# Substitutions in a nanobody designed against CheY

The target was the chemotaxis protein CheY from Azospirillaceae.

Target sequence: MPVAESVRVICVDDQESMLRLHRYAFAQLGIKMVTECTSAAAALEAVRSSDFHLMTLDWNMPGTDGLTLFKMLRGNPKTAKLPIVMVTGNAEEHSVKTAIAAGVRLFLKKPVAVKDLKIRVEAAIGKLT

Starting nanobody (both chains numbered sequentially, with no antibody scheme): QVQLQESGGGLVQPGGSLRLSCAASGDISGVLQVGWYRQAPGHQRELVAVKIVGVGAFYTESVKGRFTISRDNARKMVYLQMNSLKPEDTAVYYCNAVKVNPRGFYEDAEEYWGQGTQVTVSS

Modelled complex:
Amino acid sequence: MPVAESVRVICVDDQESMLRLHRYAFAQLGIKMVTECTSAAAALEAVRSSDFHLMTLDWNMPGTDGLTLFKMLRGNPKTAKLPIVMVTGNAEEHSVKTAIAAGVRLFLKKPVAVKDLKIRVEAAIGKLT
Amino acid sequence: QVQLQESGGGLVQPGGSLRLSCAASGDISGVLQVGWYRQAPGHQRELVAVKIVGVGAFYTESVKGRFTISRDNARKMVYLQMNSLKPEDTAVYYCNAVKVNPRGFYEDAEEYWGQGTQVTVSS
């Protein structure tokens, strides 16, 4: 069972206000090592230069969107098995079907609530201690 | 391990209704996604409905407004209420569950499938 203080997370969302909400929610779980990225490019550089235990990934981002970034990460051996929680607003049915077909298995609906985040984190990396 | 068993299929006239049930056994902790797929002869298996914990239920276009997926965790059941059935809904229907298992810090997801239940809609 992972110790929350040792967990390193990366949060990807083009909106800094959403990144602050994610950091706060993780802090409520005892996860303090949070890297914030506002673009797919920043996220790719961060995962290249550091190791992470979990990513939260916003779907709707300008430029390279979250699903495109997800596919890129799954195609890279270093990150192919990185747990990724796809964060979505009011997603349309065809978008959810496309994400499932692409291999997305963990979803979180905005606004991010601590209880909902905990469920996905623990499914992805085990119960926190 | 999760085992899934469908029931409730059968023969029904156009415009009729059926309720499919899927009984799960085993450890369903970590099952955050359940769904129904269908396969008609000569076609690929297609997603009909999916329910994602904390997110919602989603449907393929041809069944929206007619089908409803629901889940009862206490009874380990998944349901598909099928109303206003049409001949094109004729298929074998499969229950699906996706379980995410932690394996250290690597994402590991297992998909479980039932054996299928036949739904036939004909006049």
């Amino acid at each position: 069972m992972p110790v929350a203080e040792s967990v390193r997370v990366i949060c990807v969302d083009d909106q800094e206000s959403m990144l602050r909400l994610h950091r706060y929610a993780f802090a409520q779980l005892g996860i303090k090592m949070v890297t914030e990225c506002t673009s797919a490019a920043a996220a790719l550089e961060a995962v290249r230069s550091s190791d992470f235990h979990l990513m939260t990934l916003d779907w709707n981002m300008p430029g390279t969107d979250g699903l495109t970034l997800f596919k890129m990460l799954r195609g890279n051996p270093k990150t192919a098995k990185l747990p990724i929680v796809m964060v979505t607003g009011n997603a349309e049915e065809h978008s959810v079907k496309t994400a499932i077909a692409a291999g997305v298995r963990l979803f979180l609906k905005k606004p991010v609530a601590v209880k909902d985040l905990k469920i996905r984190v623990e499914a992805a990396i085990g119960k926190l201690t | 391990q999760v085992q899934l068993q469908e029931s409730g299929g059968g023969l029904v006239q156009p415009g009729g209704s059926l309720r499919l049930s899927c009984a799960a056994s085993g450890d369903i902790s970590g099952v955050l996604q359940v769904g129904w797929y269908r396969q008609a002869p000569g076609h690929q298996r297609e997603l009909v409905a999916v329910k994602i914990v904390g997110v919602g239920a989603f449907y393929t276009e041809s069944v929206k407004g007619r089908f409803t997926i629901s889940r009862d965790n206490a009874r380990k059941m998944v349901y598909l209420q099928m109303n206003s059935l049409k001949p094109e809904d004729t298929a074998v229907y499969y229950c699906n569950a996706v379980k995410v298992n932690p394996r250290g810090f690597y994402e590991d997801a297992e998909e479980y499938w039932g054996q299928g239940t036949q739904v036939t809609v004909s006049s």

Every structure and outcome here came from computational prediction, and none was measured in a lab.

## Round 1: p.Val98Arg + p.Val100Gly + p.Phe105Leu

These CDR3 substitutions were predicted to render the binder far less potent than the parent sequence, here the starting design. Val98 had rested against the target's Arg105, so arginine brought like charges together. Val100 had covered target Leu106 and Ala123, while glycine only grazed Ala123. Phe105 had lain against target Pro2, His53 and Ile125, but leucine found no stable partner.

Contacts also shifted elsewhere, including loss of the hydrogen bond from binder Thr60 to target Lys97. Repulsion and lost packing probably both contributed, and the set was dropped.

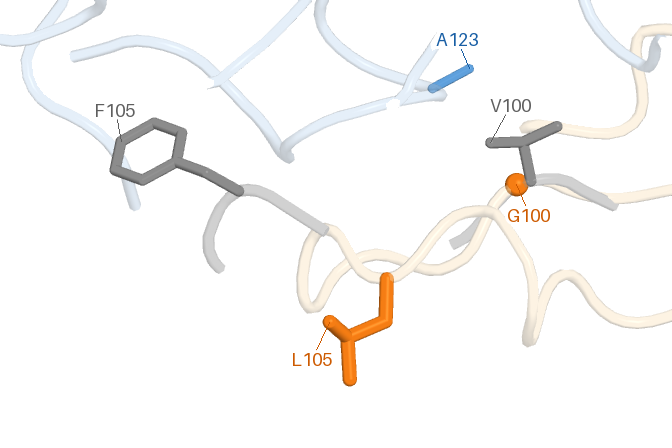
p.Phe105Leu and p.Val100Gly near target Ala123, with the old binder laid onto the new pose, old side chains in gray, new ones in orange and target residues in blue. In every panel, a dashed line is a polar contact in that particular model; only those that persist from model to model count as bonds in the text.

## Round 2: p.Tyr106Ser

Versus the parent sequence, the p.Tyr106Ser variant was probably the stronger binder. In CDR3, Tyr106 had leaned on the target's Lys81, whereas serine only brushed Lys81, Pro83 and Ala124. The contacts did not explain the gain, though a smaller residue may have let the loop settle more easily. Ser106 was carried forward.

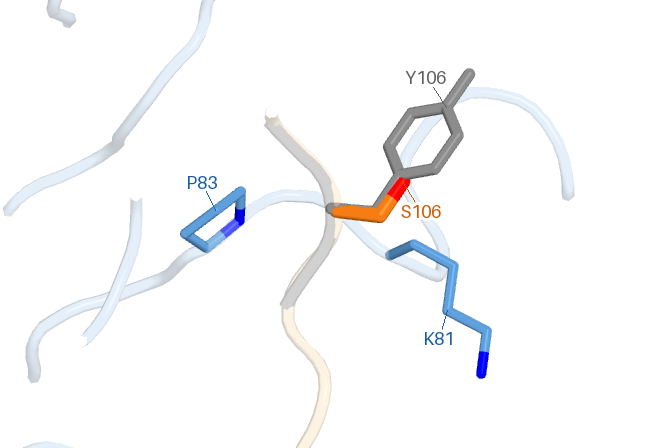
p.Tyr106Ser beside target Lys81 and Pro83.

## Round 3: p.Ile52Tyr

For p.Ile52Tyr, predicted binding was much weaker than that of the parent sequence. Ile52, in CDR2, had sat against Phe107 on a strand of the target. With tyrosine, the binder could no longer be placed reliably, so its new contacts were unknown. A long, rigid ring may not have fitted a space suited to isoleucine, and Ile52 stayed.

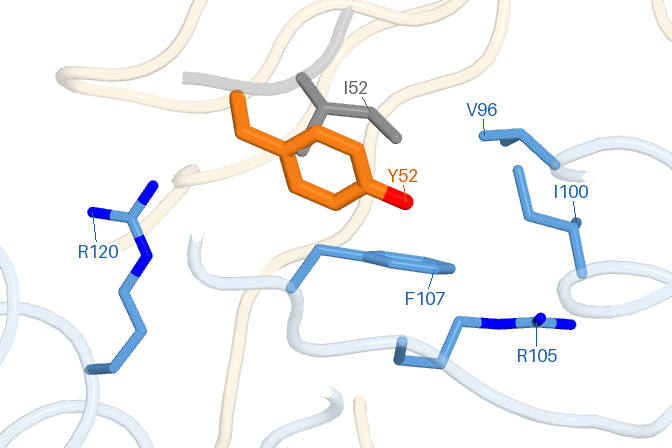
p.Ile52Tyr among target Val96, Ile100, Arg105, Phe107 and Arg120.

## Round 4: p.Ile52Val + p.Ser106Asp

The modelling of this pair suggested far poorer binding than with the parent sequence. Again, no trustworthy binding arrangement emerged. Valine shortened the side chain that had met target Phe107, and aspartate added a charge where serine had skimmed target Lys81, Pro83 and Ala124. Either could have been responsible, and neither was kept.

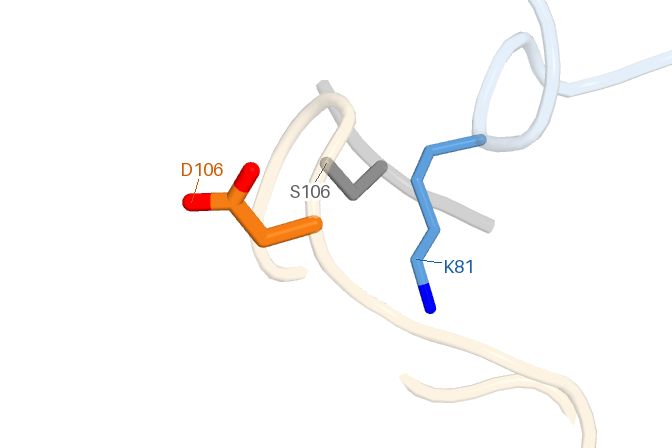
p.Ser106Asp near target Lys81.

## Round 5: p.Phe58Trp + p.Phe105Gly

When introduced into the parent sequence, these substitutions impaired predicted binding. Phe58, in CDR2, had covered the target's Ala91, Glu93 and Val96. The larger tryptophan met Val96 and Lys97 instead, and the salt bridge from framework Lys64 to target Glu93 disappeared.

In CDR3, glycine gave up the ring's packing against target Pro2, His53 and Ile125, keeping just a faint touch on His53 and Pro83. Both sites plausibly suffered, and the pair was discarded.

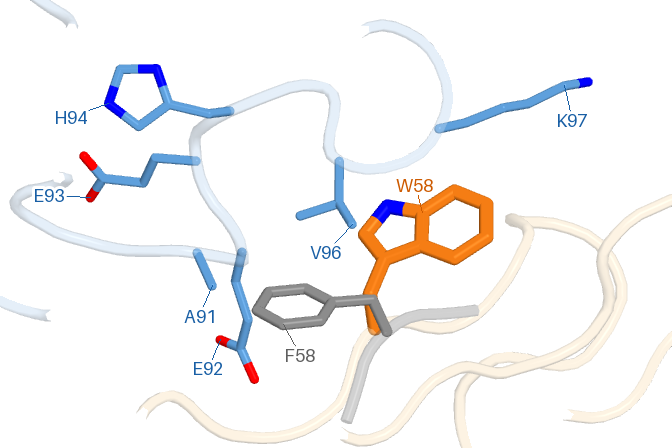
p.Phe58Trp beside target Ala91, Glu93, Val96 and Lys97.

## Round 6: p.Phe58Met

p.Phe58Met left the nanobody a much weaker predicted binder than the parent sequence. Methionine still reached the target's Glu93 and Val96 but missed Ala91. That was a modest change for so large a drop, although a flexible chain may have been a poor replacement for a flat ring. Since tryptophan had also missed Ala91, this patch seemed to suit phenylalanine's particular shape. Phe58 remained.

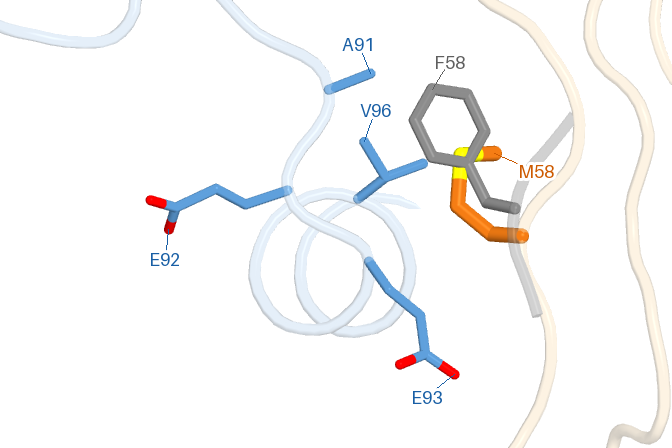
p.Phe58Met beside target Ala91, Glu93 and Val96.

## Round 7: p.Gly104Asp

In the prediction, p.Gly104Asp rendered the binder less potent than the parent sequence. Gly104, in CDR3, had been in slight contact with target Ala124 and Ile125, and aspartate held on to neither. Glycine allows backbone angles that other residues resist, so the cost may have come from the loop's shape. Gly104 was retained.

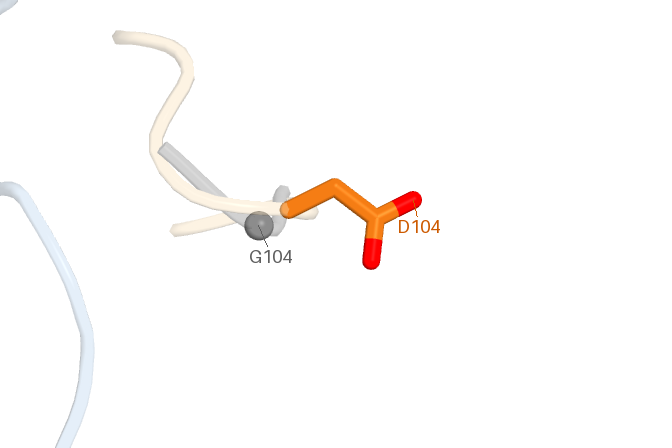
p.Gly104Asp, with no target residue close enough to be drawn.

## Round 8: p.Gln33Ile + p.Phe105Tyr

Compared with the parent sequence, this variant was probably the stronger binder. In CDR1, Gln33 had touched the target's Ile100. Isoleucine lay against target Arg105 and Phe107 instead, adding a nonpolar group beside the ring that binder Ile52 already contacted. In CDR3, Tyr105 preserved phenylalanine's contacts with target Pro2, His53 and Ile125.

Binder Leu32 loosened from target Ile119, and binder Val100 from target Ala123. The new packing at position 33 was a plausible source of the gain, but neither substitution was tested alone. Both joined the parent sequence.

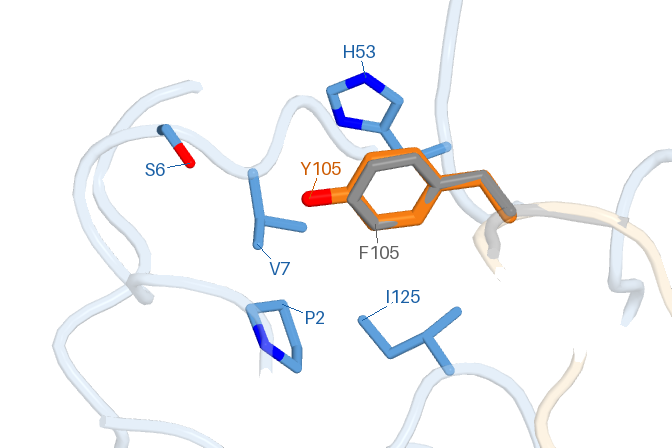
p.Phe105Tyr beside target Pro2, His53 and Ile125.

## Round 9: p.Val53Glu + p.Glu107Tyr

Here, predicted binding was weaker than that of the parent sequence. Position 53, in CDR2, kept its hydrogen bond to target Arg120, which ran through the binder's backbone and needed no particular side chain.

Glu107, in CDR3, had formed a salt bridge with target Arg74, a backbone-to-backbone hydrogen bond with Lys81 and a hydrogen bond to the backbone of Ile84. Tyrosine kept the contact with target Pro83 and added Leu106 and Ala124, but lost those polar links. That trade was the likelier cause, and the pair was set aside.

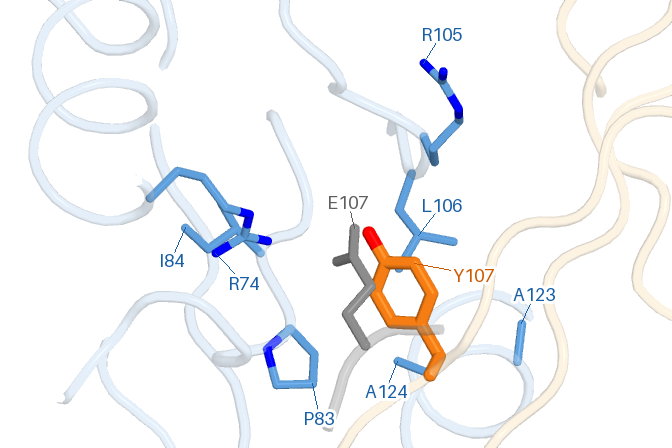
p.Glu107Tyr among target Arg74, Pro83, Ile84, Leu106 and Ala124.

## Round 10: p.Gly54Glu + p.Pro102Arg

Predictions for this pair suggested much poorer binding than with the parent sequence. Gly54, in CDR2, had just skirted the target's Lys109 and Arg120. Despite those basic neighbors, glutamate ended up against target Asp116, another negative charge.

In CDR3, Pro102 had rested on target Ile125 and Gly126, while arginine met Ala123 and Gly126. Repulsion and the loss of proline's stiffness could each have mattered. Neither substitution was kept.

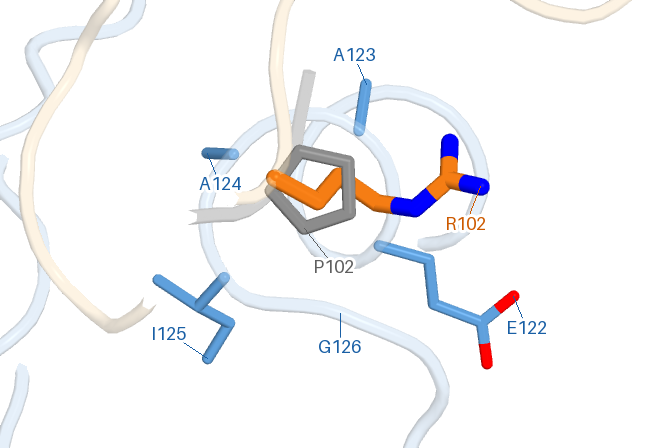
p.Pro102Arg near target Ala123, Ile125 and Gly126.

## Round 11: p.Ile52Thr + p.Tyr59Phe

Introduced into the parent sequence, these CDR2 substitutions severely impaired predicted binding. Thr52 still touched target Phe107, though with a smaller, more polar side chain. Tyr59 had grazed target Glu93, and phenylalanine made no lasting contact.

Nearby, binder Ile33 shifted from target Phe107 to Ile100, Val53 lost its hydrogen bond to target Arg120, and Val55 left target Leu108. The pattern suggested that Ile52 helped seat its neighbors, although a role for position 59 could not be excluded. The pair was dropped.

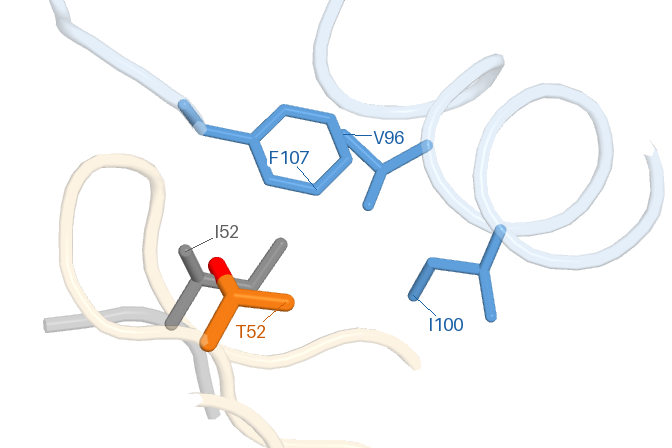
p.Ile52Thr beside target Val96, Ile100 and Phe107.

## Round 12: p.Val53Glu + p.Val100Leu + p.Glu107Tyr

These substitutions left the nanobody about as good a predicted binder as the parent sequence. Glu53 kept the backbone bond to target Arg120, and Tyr107 again exchanged polar links for packing. Tyr107 also met target Arg105, which binder Val98 and Ala109 no longer touched.

Leu100 spanned target Leu106 and Ala123, where the parent's valine reached only Leu106. As the sole difference from round 9, leucine appeared to make up that variant's deficit, perhaps by filling this nonpolar patch better. With no net gain, the parent sequence stood.

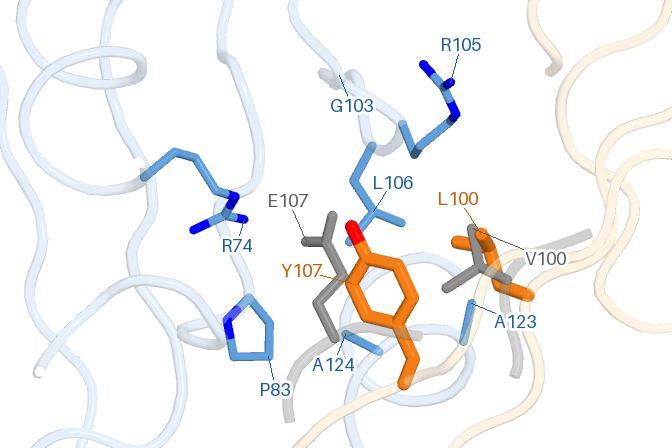
p.Glu107Tyr and p.Val100Leu among target Arg74, Pro83, Arg105, Leu106, Ala123 and Ala124.

## Round 13: p.Gly104Tyr + p.Tyr105Val

This pair was expected to render the binder far less potent than the parent sequence. It effectively moved the aromatic ring back one place in CDR3, where Tyr104 only brushed target His53. Val105 abandoned target Pro2, His53 and Ile125 for light contact with Lys81 and Pro83.

A new backbone hydrogen bond from binder Arg103 to target Ala124 evidently did not compensate. Losing the ring at 105 and the glycine at 104 may both have hurt, and neither change was carried forward.

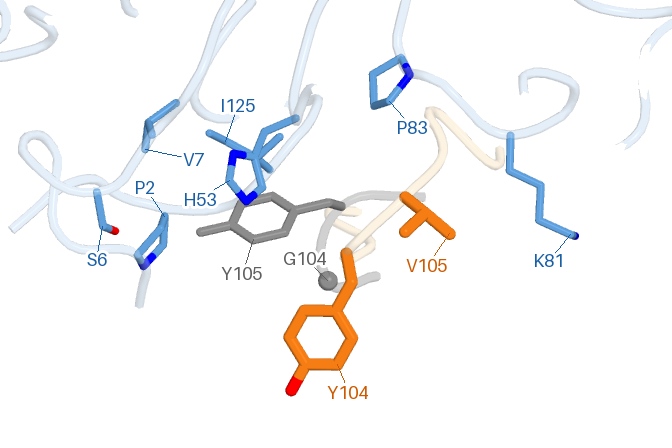
p.Tyr105Val and p.Gly104Tyr near target Pro2, His53, Lys81, Pro83 and Ile125.

## Round 14: p.Arg103Pro + p.Gly104Ala

Against the parent sequence, this variant was probably a much weaker binder. Binder Arg103 and Gly104 had only skimmed the target around Ala124, and their replacements made no persistent contact. So little lost contact hardly explained the drop. Proline and alanine both restrict the backbone more than the residues they replaced, which may have strained CDR3. The parent sequence was unchanged.

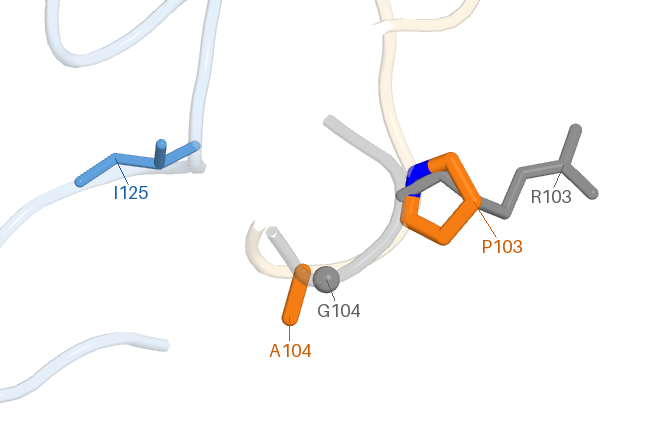
p.Gly104Ala and p.Arg103Pro near target Ile125.

## Round 15: p.Leu32Tyr + p.Ser106Tyr

For this variant, modelled binding was far weaker than that of the parent sequence. Leu32, in CDR1, had lightly touched target Leu106, Ile119 and Ala123. Tyrosine pressed on Leu106 alone, and binder Val55 lost contact with target Leu108.

Restoring Tyr106 added bulk but gave only the same faint contacts as serine. Round 2 suggested that this reversal carried some of the cost, while the share of Tyr32 remained unknown. Both were discarded.

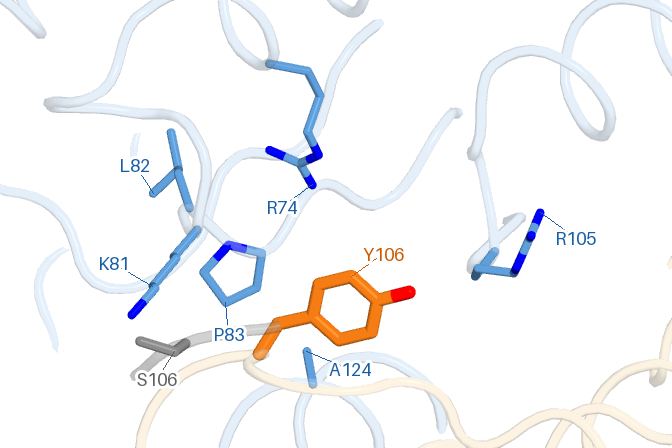
p.Ser106Tyr near target Lys81, Pro83 and Ala124.

## Round 16: p.Gly30Asn + p.Val53Glu + p.Val100Leu

The prediction for these substitutions suggested better binding than with the parent sequence. In CDR1, Gly30 had lacked a regular partner, whereas asparagine reached the target's Ala123. Leu100 again bridged target Leu106 and Ala123, and Glu53 preserved the backbone bond to target Arg120.

Unlike in round 12, binder Glu107 and its polar links stayed in place. Fuller coverage of Ala123 was a reasonable explanation, though the individual contributions were not separated. All three were kept.

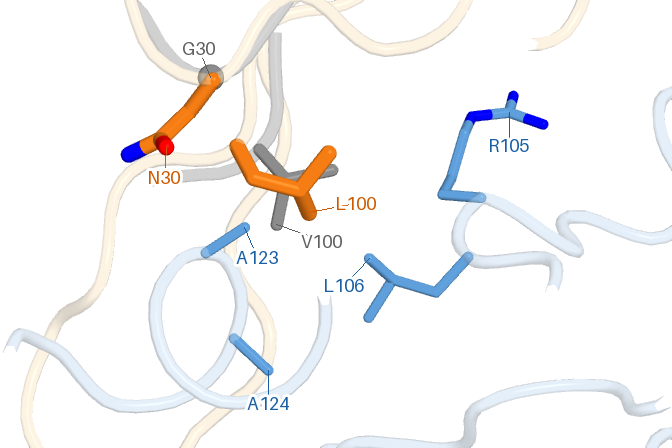
p.Val100Leu and p.Gly30Asn beside target Leu106 and Ala123.

## The resulting design and what CheY asks of a binder

The best design came from round 16 and carried p.Gly30Asn + p.Gln33Ile + p.Val53Glu + p.Val100Leu + p.Phe105Tyr + p.Tyr106Ser. Its interface was modelled with confidence, and its predicted binding was far better than that of the starting nanobody.

Final sequence: QVQLQESGGGLVQPGGSLRLSCAASGDISNVLIVGWYRQAPGHQRELVAVKIEGVGAFYTESVKGRFTISRDNARKMVYLQMNSLKPEDTAVYYCNAVKLNPRGYSEDAEEYWGQGTQVTVSS

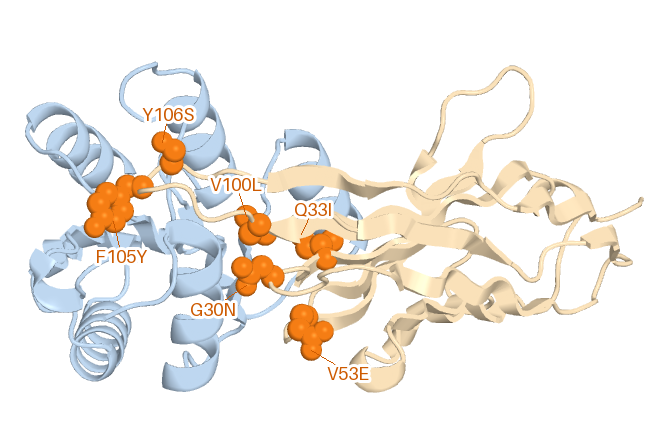
The whole final complex, with the target in pale blue, the binder in pale orange and the side chains that differ from the start as orange spheres.

The predictions favored well-fitted nonpolar side chains: binder Ile52 and Ile33 on target Phe107, Phe58 across target Ala91, Glu93 and Val96, and Leu100 over target Leu106 and Ala123, with binder Asn30 alongside. They also favored phenylalanine or tyrosine at binder position 105, facing target Pro2, His53 and Ile125.

The favored design paired its charges, with binder Glu107 at target Arg74, Glu111 at target Arg105 and Lys64 at target Glu93, although only the first of these binder residues was varied. Position 53 bonded through its backbone with either valine or glutamate. CDR3 fared best with Pro102, Gly104 and a small serine at 106.

The predictions argued against replacing binder Ile52, Phe58 or Gly104, removing the ring at 105, or trading the polar links of Glu107 for packing. On evidence from combined substitutions, they also disfavored a positive charge beside target Arg105 or a negative one beside target Asp116.